# Editing a nanobody against a PTS EIIB type-3 domain

Target sequence: MNIYLFCSGGFSTSLLAQNMKNEFNKQGYDDIEVEAYDYGSLDDVVEDADLILLAPQIAWVKNDVNEEYPEKKVMVMEMTDFGSMNGERMVNKIKESLGI

Starting nanobody: QVQLQESGGGLVQPGGSLRLSCAASGSISSINYWGWYRQTPGNQRELVATITFDGSRLYADSLKGRFTISRENAENTVYLQMNSLKPEDTAIYYCKYVQFPGRRQSEEYWGQGTQVTVSS

Predicted structure:
């Protein structure tokens, strides 16, 4: 399962993606990949995404992304979940949303 | 094309305050956000705060209550008010500016960095 996290620019988003992958592994999900991409590359990588996860700073794009890729699941991170940077709350919300 | 000008850093005693500024000039888009990041030697840059064009603010959990991000749209300027400064806040502070001039177009700009030193 591929979870692709989109933001504009990299340091915090890449760290958050790594922390989320580590949290999934800690919770017993060894087959979940979490990768960070720049929003400008979304169209190039989206085919392989099972979940499109949008940083709160770009929440305004959600409807456009849903319209263009209606078969993809799209979620927006809450501000507080992004600010934690440890990924645990976001992982738990994803699990609830996906029924895993 | 966008240019950033940072200012407001310096040396301050523990418990003191500083206000950082970062101004953008050039081809400014209306959909944008700002961030402040900080870095100590040997470590990655860490997020301090962001503010989006609609005024929504985000703070790193460890910094809530002491630091306030704000923006002035007429001047294309972001501010970081830092209160109750501690020696562990000593770092280089970077502003980040991100704008979205068109569909799937994002542009990221970083300031040169401003030293903040908290020491007696």
């Amino acid at each position: 399962m591929n979870i692709y996290l989109f933001c504009s620019g990299g340091f915090s988003t890449s760290l958050l993606a790594q922390n989320m992958k580590n949290e999934f592994n800690k919770q017993g999900y060894d087959d979940i990949e979490v990768e960070a991409y720049d929003y400008g590359s979304l169209d190039d990588v989206v085919e392989d995404a099972d979940l499109i996860l949008l940083a709160p700073q770009i929440a305004w794009v959600k409807n456009d992304v849903n319209e263009e890729y209606p078969e993809k699941k799209v979620m927006v991170m809450e501000m507080t979940d992004f600010g934690s940077m440890n990924g645990e709350r976001m992982v738990n919300k994803i699990k609830e949303s996906l029924g895993i | 094309q966008v240019q950033l000008q940072e200012s407001g850093g310096g040396l301050v005693q523990p418990g003191g305050s500083l206000r950082l500024s970062c101004a953008a000039s050039g081809s400014i888009s209306s959909i944008n956000y700002w961030g402040w990041y900080r870095q100590t030697p040997g470590n990655q840059r860490e997020l301090v705060a962001t503010i989006t064009f609609d005024g929504s603010r985000l703070y790193a959990d460890s910094l809530k209550g002491r630091f306030t991000i704000s923006r002035e749209n007429a001047e294309n300027t972001v501010y970081l008010q830092m209160n109750s400064l501690k020696p562990e806040d000593t770092a280089i502070y970077y502003c980040k500016y991100v704008q979205f001039p068109g569909r799937r177009q994002s542009e990221e700009y970083w300031g040169q960095g401003t030293q903040v030193t908290v020491s007696s």

The target is a PTS EIIB type-3 domain-containing protein from Bacillota. Its site includes loop residues Ser8 and Gln57, exposed hydrophobic side chains such as Phe11, Trp60, Met79 and Phe82, and a helical patch where Tyr39 and Leu42 lie beside acidic Asp43 and Glu68. The binder meets it with all three CDRs and part of its framework. Numbering is sequential along each chain, with no antibody scheme applied.

All structures and binding effects here are computed, not measured. Each variant is built on, and compared with, the current lead, which is initially the starting nanobody.

## R104S

Following R104S, the binder is predicted to bind far less tightly. Arg104 in CDR3 lies against the target's Tyr39, Leu42 and Asp43, hydrogen-bonds to Tyr39, and forms salt bridges with Asp43, Asp64 and Glu68. The variant has no reliable pose, plausibly because serine is too short to cover this patch.

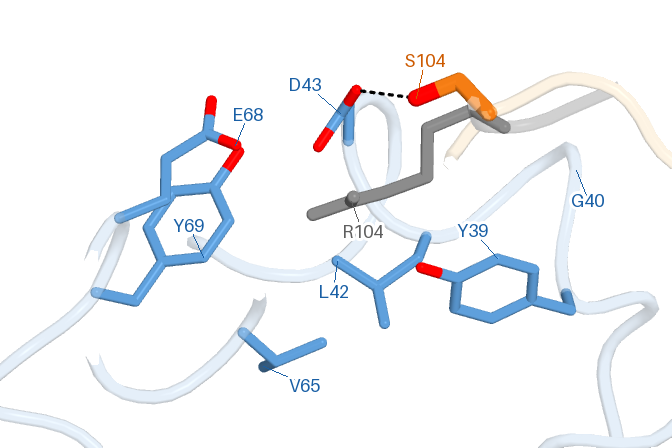
R104S near the target's Tyr39, Leu42, Asp43 and Glu68, with the old side chain gray, the new one orange and target residues blue. Each close-up shows one of several predicted models, with close polar atoms joined by dashes; the description keeps to bonds found in a majority of the models.

## I31L/Y33G

The I31L/Y33G variant looks like a far worse binder in the prediction. In CDR1, Ile31 rests on the target's Trp60, while Tyr33 hydrogen-bonds to the target's Ser8 and leans on Gln57. The variant cannot be placed with confidence. Losing a whole ring seems the likelier cause, but the edits are not separated.

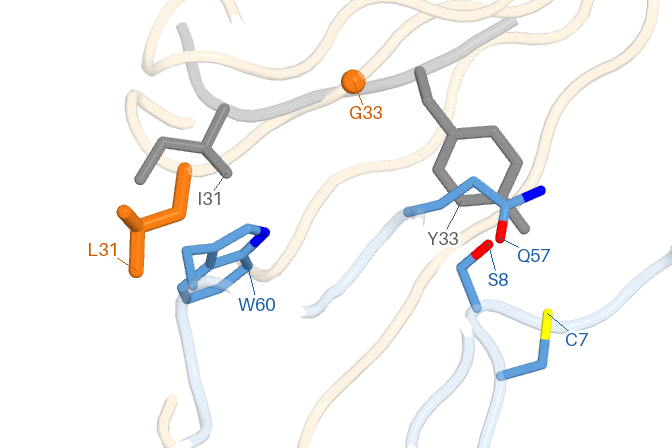
I31L/Y33G beside the target's Ser8, Gln57 and Trp60.

## R104F

R104F appears inconsequential for predicted binding. Phenylalanine gives up arginine's hydrogen bond and salt bridges, but keeps contact with the target's Tyr39, Leu42 and Asp43 and lies against Val65, Glu68 and Tyr69. Elsewhere, binder Arg103 gains a salt bridge to target Glu67, and binder Glu108 nears the like-charged target Asp38. Broad packing can apparently substitute for charge at 104. The lead keeps arginine.

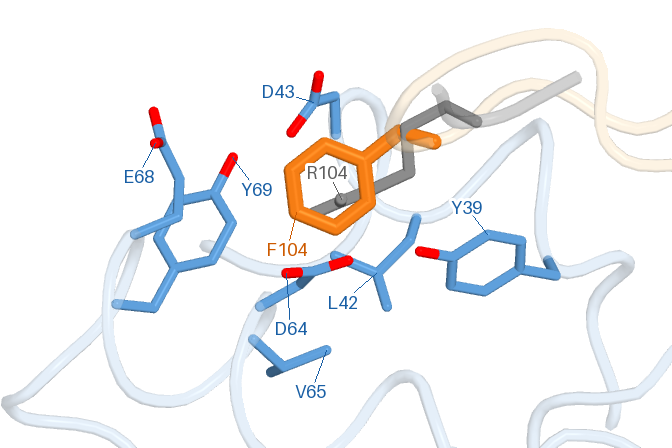
R104F among the target's Tyr39, Leu42, Asp43, Val65, Glu68 and Tyr69.

## E108D

The predicted affinity with E108D roughly equals that of the current lead. Glu108 in CDR3 only grazes the target's Ser8, Gly9 and Gly10, and the shorter aspartate makes no lasting contact. Binder Asp61 reaches target Ser84 and binder Lys96 bonds to the backbone of target Ser8, with no net gain. The edit is not kept.

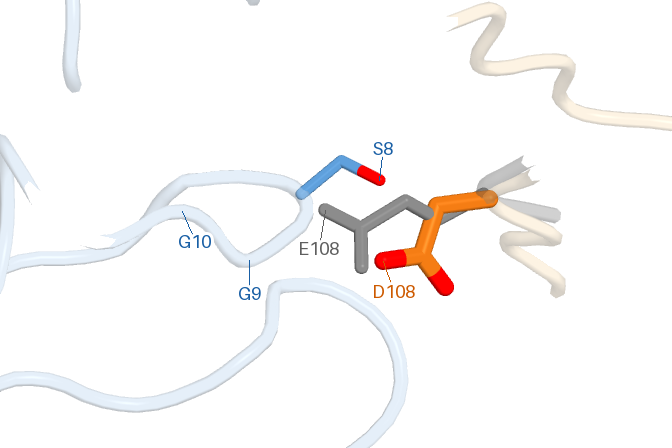
E108D near the target's Ser8, Gly9 and Gly10.

## L58V

Following L58V, the binder is expected to bind more tightly. Leu58 in CDR2 contacts the target's Met79 and Phe82; valine keeps Met79 and trades Phe82 for Pro56. Binder Asp61 gains contact with target Ser84, while binder Thr52 leaves target Gln57. The shorter, branched side chain may let this face settle more comfortably on the hydrophobic patch. This variant becomes the current lead.

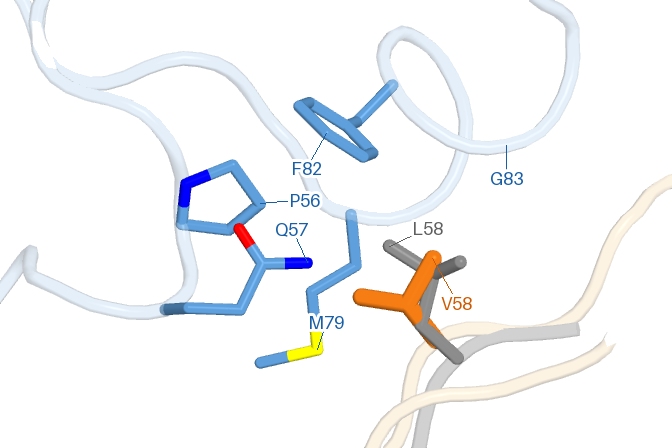
L58V beside the target's Pro56, Met79 and Phe82.

## S56P

In the model, the S56P variant looks neither better nor worse than the current lead. Ser56 in CDR2 touches the target's Met79, and proline only brushes it. That contact seems to matter little, and the lead keeps serine.

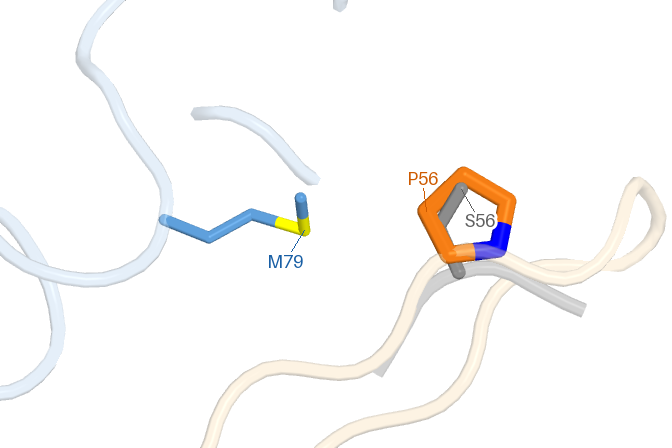
S56P next to the target's Met79.

## R57T/V58L

R57T/V58L appears strongly detrimental to predicted binding. Binder position 57 only skims the target's Met79 with either side chain. Restoring Leu58 trades target Pro56 back for Phe82, and binder Thr52 returns to target Gln57. Two hydrogen bonds disappear: binder Thr50 to target Gln57, and the backbone link from binder Asp61 to target Gly83. Undoing L58V probably explains part of the loss, but R57T's share is unknown.

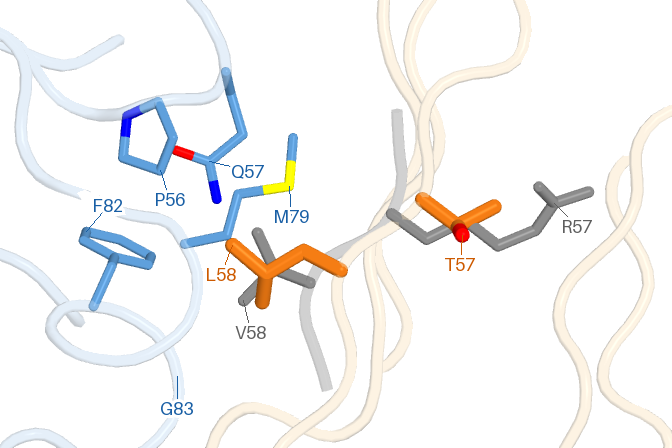
R57T/V58L near the target's Pro56, Gln57, Met79, Phe82 and Gly83.

## F53E

The computed affinity with F53E trails that of the current lead. Phe53 in CDR2 lies against the target's Trp60, whereas glutamate finds no stable partner. Binder Val58 also loses target Pro56, though binder Thr52 regains target Gln57. A carboxylate is probably a poor replacement for a ring beside tryptophan's broad, largely nonpolar face.

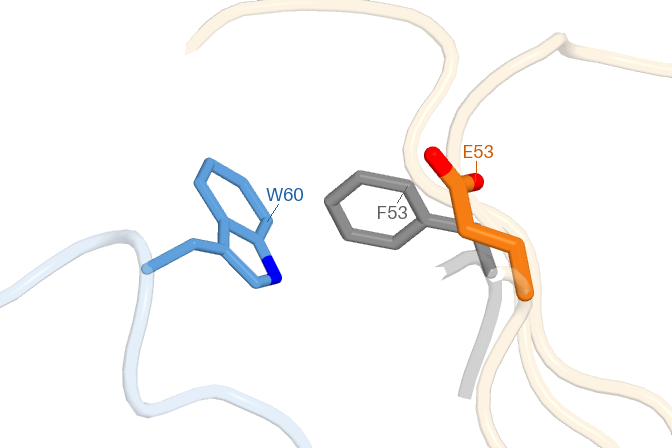
F53E beside the target's Trp60.

## F100L

Following F100L, binding is predicted to weaken. Phe100 in CDR3 reaches the target's Ser8, Tyr39, Ile58 and Trp60, but leucine retains only Tyr39 and Trp60. A new hydrogen bond from binder Ser106 to target Ser8 does not make up the difference. Leucine is hydrophobic too, but seemingly too small to fill this space.

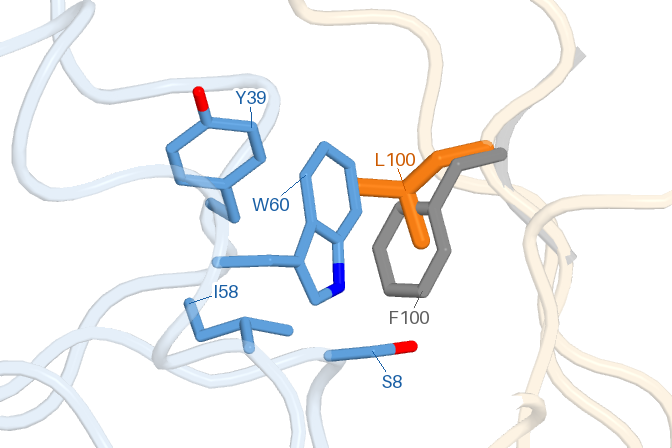
F100L among the target's Ser8, Tyr39, Ile58 and Trp60.

## F53I/R104K

The F53I/R104K variant is modelled as a far worse binder than the current lead. Ile53 fails to hold the target's Trp60. Lys104 still touches the target's Tyr39 and pairs with Asp43 and Glu68, but loses Leu42, the Asp64 salt bridge and the hydrogen bond to Tyr39. Either edit could be responsible, as both preserve general character while giving up a flat group suited to packing.

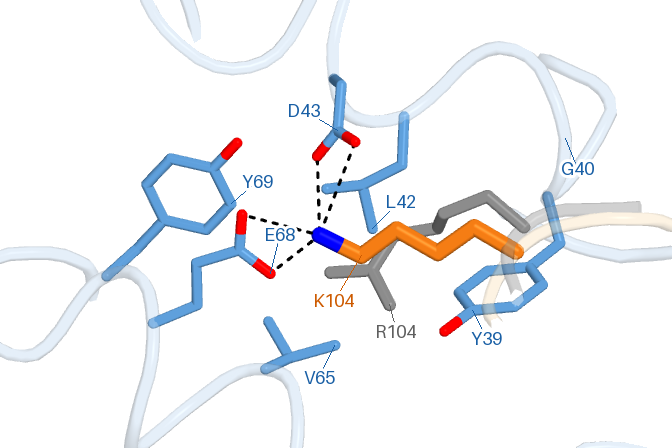
R104K, from F53I/R104K, near the target's Tyr39, Leu42, Asp43 and Glu68.

## Y59R/K96G

Y59R/K96G appears very damaging to computed binding. Tyr59 in CDR2 only brushes the target's Gly83, and Lys96 at the base of CDR3 only brushes the target's Gly9 and Gly10, yet the variant has no dependable pose. Such light contacts do not explain the result; the edits may disturb the nanobody's own structure.

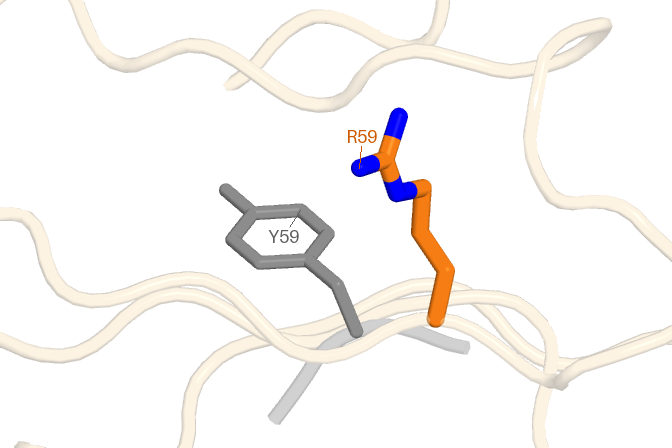
Y59R, from Y59R/K96G, with no target residue close enough to be drawn.

## F100I

The affinity predicted for F100I falls below that of the current lead. Like leucine, isoleucine keeps the target's Tyr39 and Trp60 but misses Ser8 and Ile58. Binder Val58 also slips off target Pro56. Two differently branched side chains falling short in the same way suggests that the ring's reach matters.

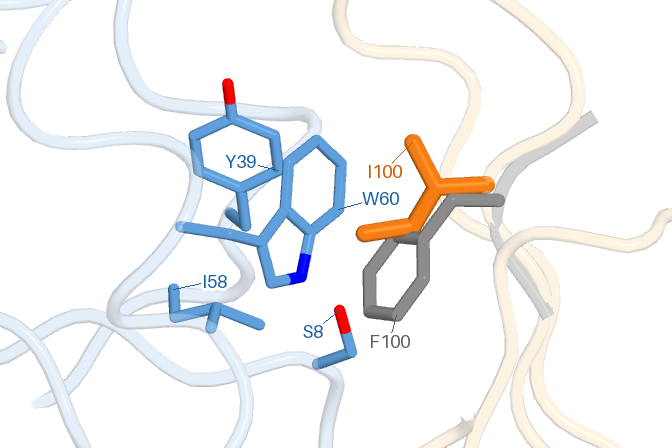
F100I among the target's Ser8, Tyr39, Ile58 and Trp60.

## I28L

Following I28L, the binder is expected to bind about as tightly as the current lead. Neither side chain at this CDR1 position keeps contact with the target, so a conservative swap has little to alter. The lead keeps isoleucine.

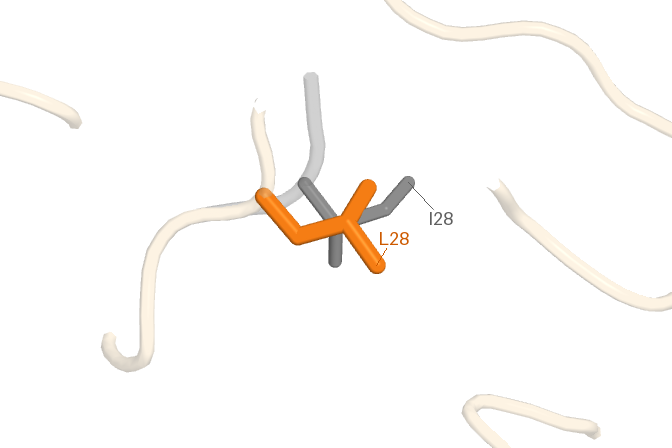
I28L, with no target residue close enough to be drawn.

## Y33A/F100D

The Y33A/F100D variant looks far worse than the current lead in the prediction. It removes the Tyr33 ring from the target's Ser8 and Gln57, and replaces Phe100, which sits among the target's Tyr39, Ile58 and Trp60, with a small acid. No trustworthy pose emerges. Both the lost packing and a charge in nonpolar surroundings could contribute.

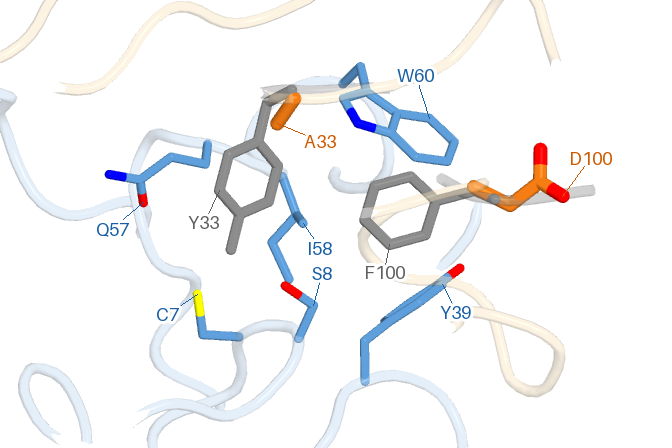
Y33A/F100D laid onto the earlier design's pose, near the target's Ser8, Tyr39, Gln57, Ile58 and Trp60.

## Y33F/T50V

Y33F/T50V appears detrimental to predicted binding. Phe33 stays against the target's Ser8 and Gln57 but cannot hydrogen-bond to Ser8. In CDR2, Val50 loses threonine's hydrogen bond to target Gln57 and scarcely touches it. Binder Val58 also leaves target Pro56, and the backbone bond from binder Asp61 to target Gly83 goes. Each edit removes a hydroxyl, and this variant cannot tell their costs apart.

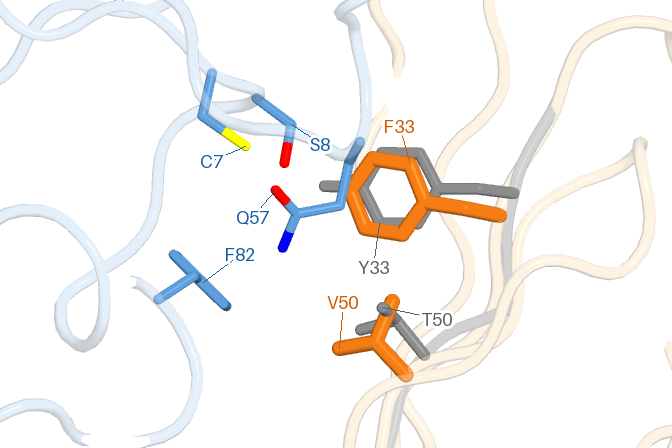
Y33F/T50V near the target's Ser8, Gln57 and Phe82.

## F53K

The modelled affinity with F53K trails that of the current lead. Lysine makes no lasting contact with the target's Trp60, although binder Thr52 again picks up target Gln57. With both charges faring worse at 53, and isoleucine also missing Trp60, the likely common cause is the loss of the ring.

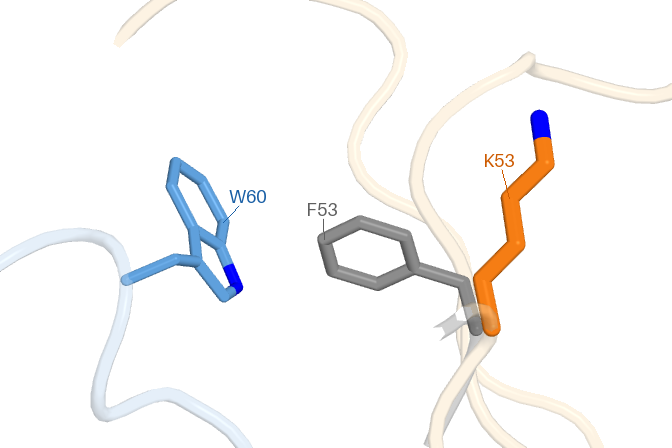
F53K beside the target's Trp60.

## I31W/S106H

Following I31W/S106H, the binder is predicted to bind less tightly. Trp31 still contacts the target's Trp60. In CDR3, His106 keeps serine's hydrogen bond to target Asp38 and adds packing against Asp38 and Ser8, while binder Val98 loses its contact with target Ser8. The extra bulk may displace a neighbor, but the contacts do not show which edit is costly.

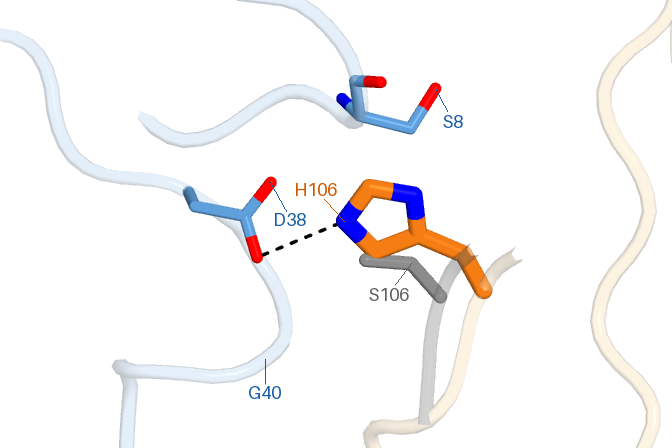
S106H, from I31W/S106H, near the target's Ser8, Asp38 and Gly40.

## T50S

The T50S variant looks like a worse binder than the current lead in the model. Serine preserves the hydrogen bond to the target's Gln57 but loses the packing against it, so threonine's methyl group appears to matter. Together with the earlier Val50 variant, this suggests that the position benefits from both methyl and hydroxyl.

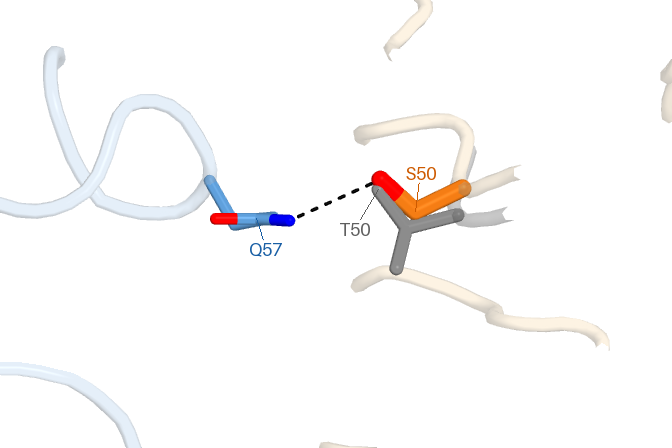
T50S beside the target's Gln57.

## Y33F/R103H

Y33F/R103H appears beneficial to predicted binding. Phe33 again rests on the target's Ser8 and Gln57 without a hydrogen bond, and binder Lys96 now bonds to Ser8. In CDR3, His103 replaces arginine's salt bridges to target Asp43 and Glu68 with a hydrogen bond to Glu68. Binder Phe100 loses target Ser8, and binder Arg104 loses target Asp64.

The contacts do not clearly explain the gain, and neither edit can be credited alone. Still, the Tyr33 hydroxyl is dispensable in this setting, which casts suspicion on T50V in the earlier pair. This variant becomes the current lead.

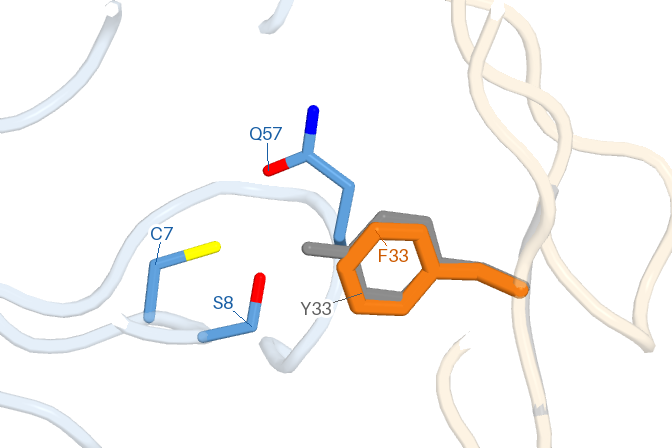
Y33F, from Y33F/R103H, beside the target's Cys7, Ser8 and Gln57.

## The final design

Final nanobody: QVQLQESGGGLVQPGGSLRLSCAASGSISSINFWGWYRQTPGNQRELVATITFDGSRVYADSLKGRFTISRENAENTVYLQMNSLKPEDTAIYYCKYVQFPGHRQSEEYWGQGTQVTVSS

The best design overall carries Y33F/L58V/R103H. It is predicted to bind far better than the starting nanobody, with moderate confidence in the modelled interface.

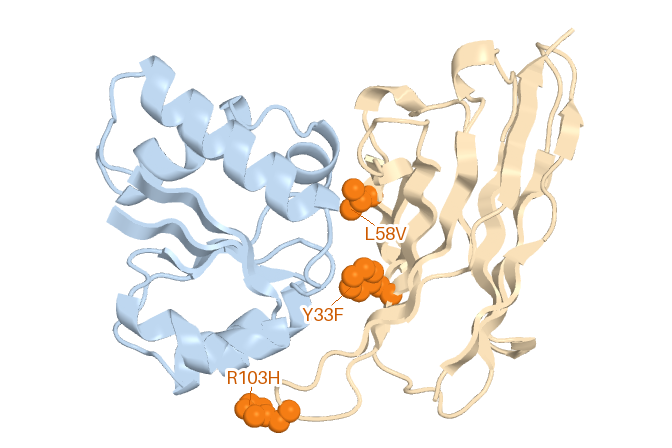
The whole final complex, with the target pale blue, the binder pale orange and side chains that differ from the start as orange spheres.

## What this target wants from a binder

The predictions favor aromatic rings at the heart of the interface: binder Phe53 against target Trp60, and binder Phe100 among target Tyr39, Ile58 and Trp60. A ring at binder position 33, over target Ser8 and Gln57, also seems important, though it is only ever removed alongside another edit.

In CDR2, they favor threonine at 50, which both bonds to and packs against target Gln57, and compact valine at 58, beside target Pro56 and Met79. Binder position 104 does best with a large side chain covering target Tyr39, Leu42 and Asp43, and arginine and phenylalanine serve about equally. Histidine at 103, bonded to target Glu68, is favored in combination with Phe33. Framework contacts from binder Arg45 to target Phe11 and binder Leu47 to target Phe82 persist but are untested.

The predictions argue against charges at binder position 53, aliphatic replacements at 100, and serine at 50 or 104. They also discourage adding bulk at 31 and 106 together, or pairing Y59R with K96G. The edits tried at peripheral positions 28, 56 and 108 make little predicted difference.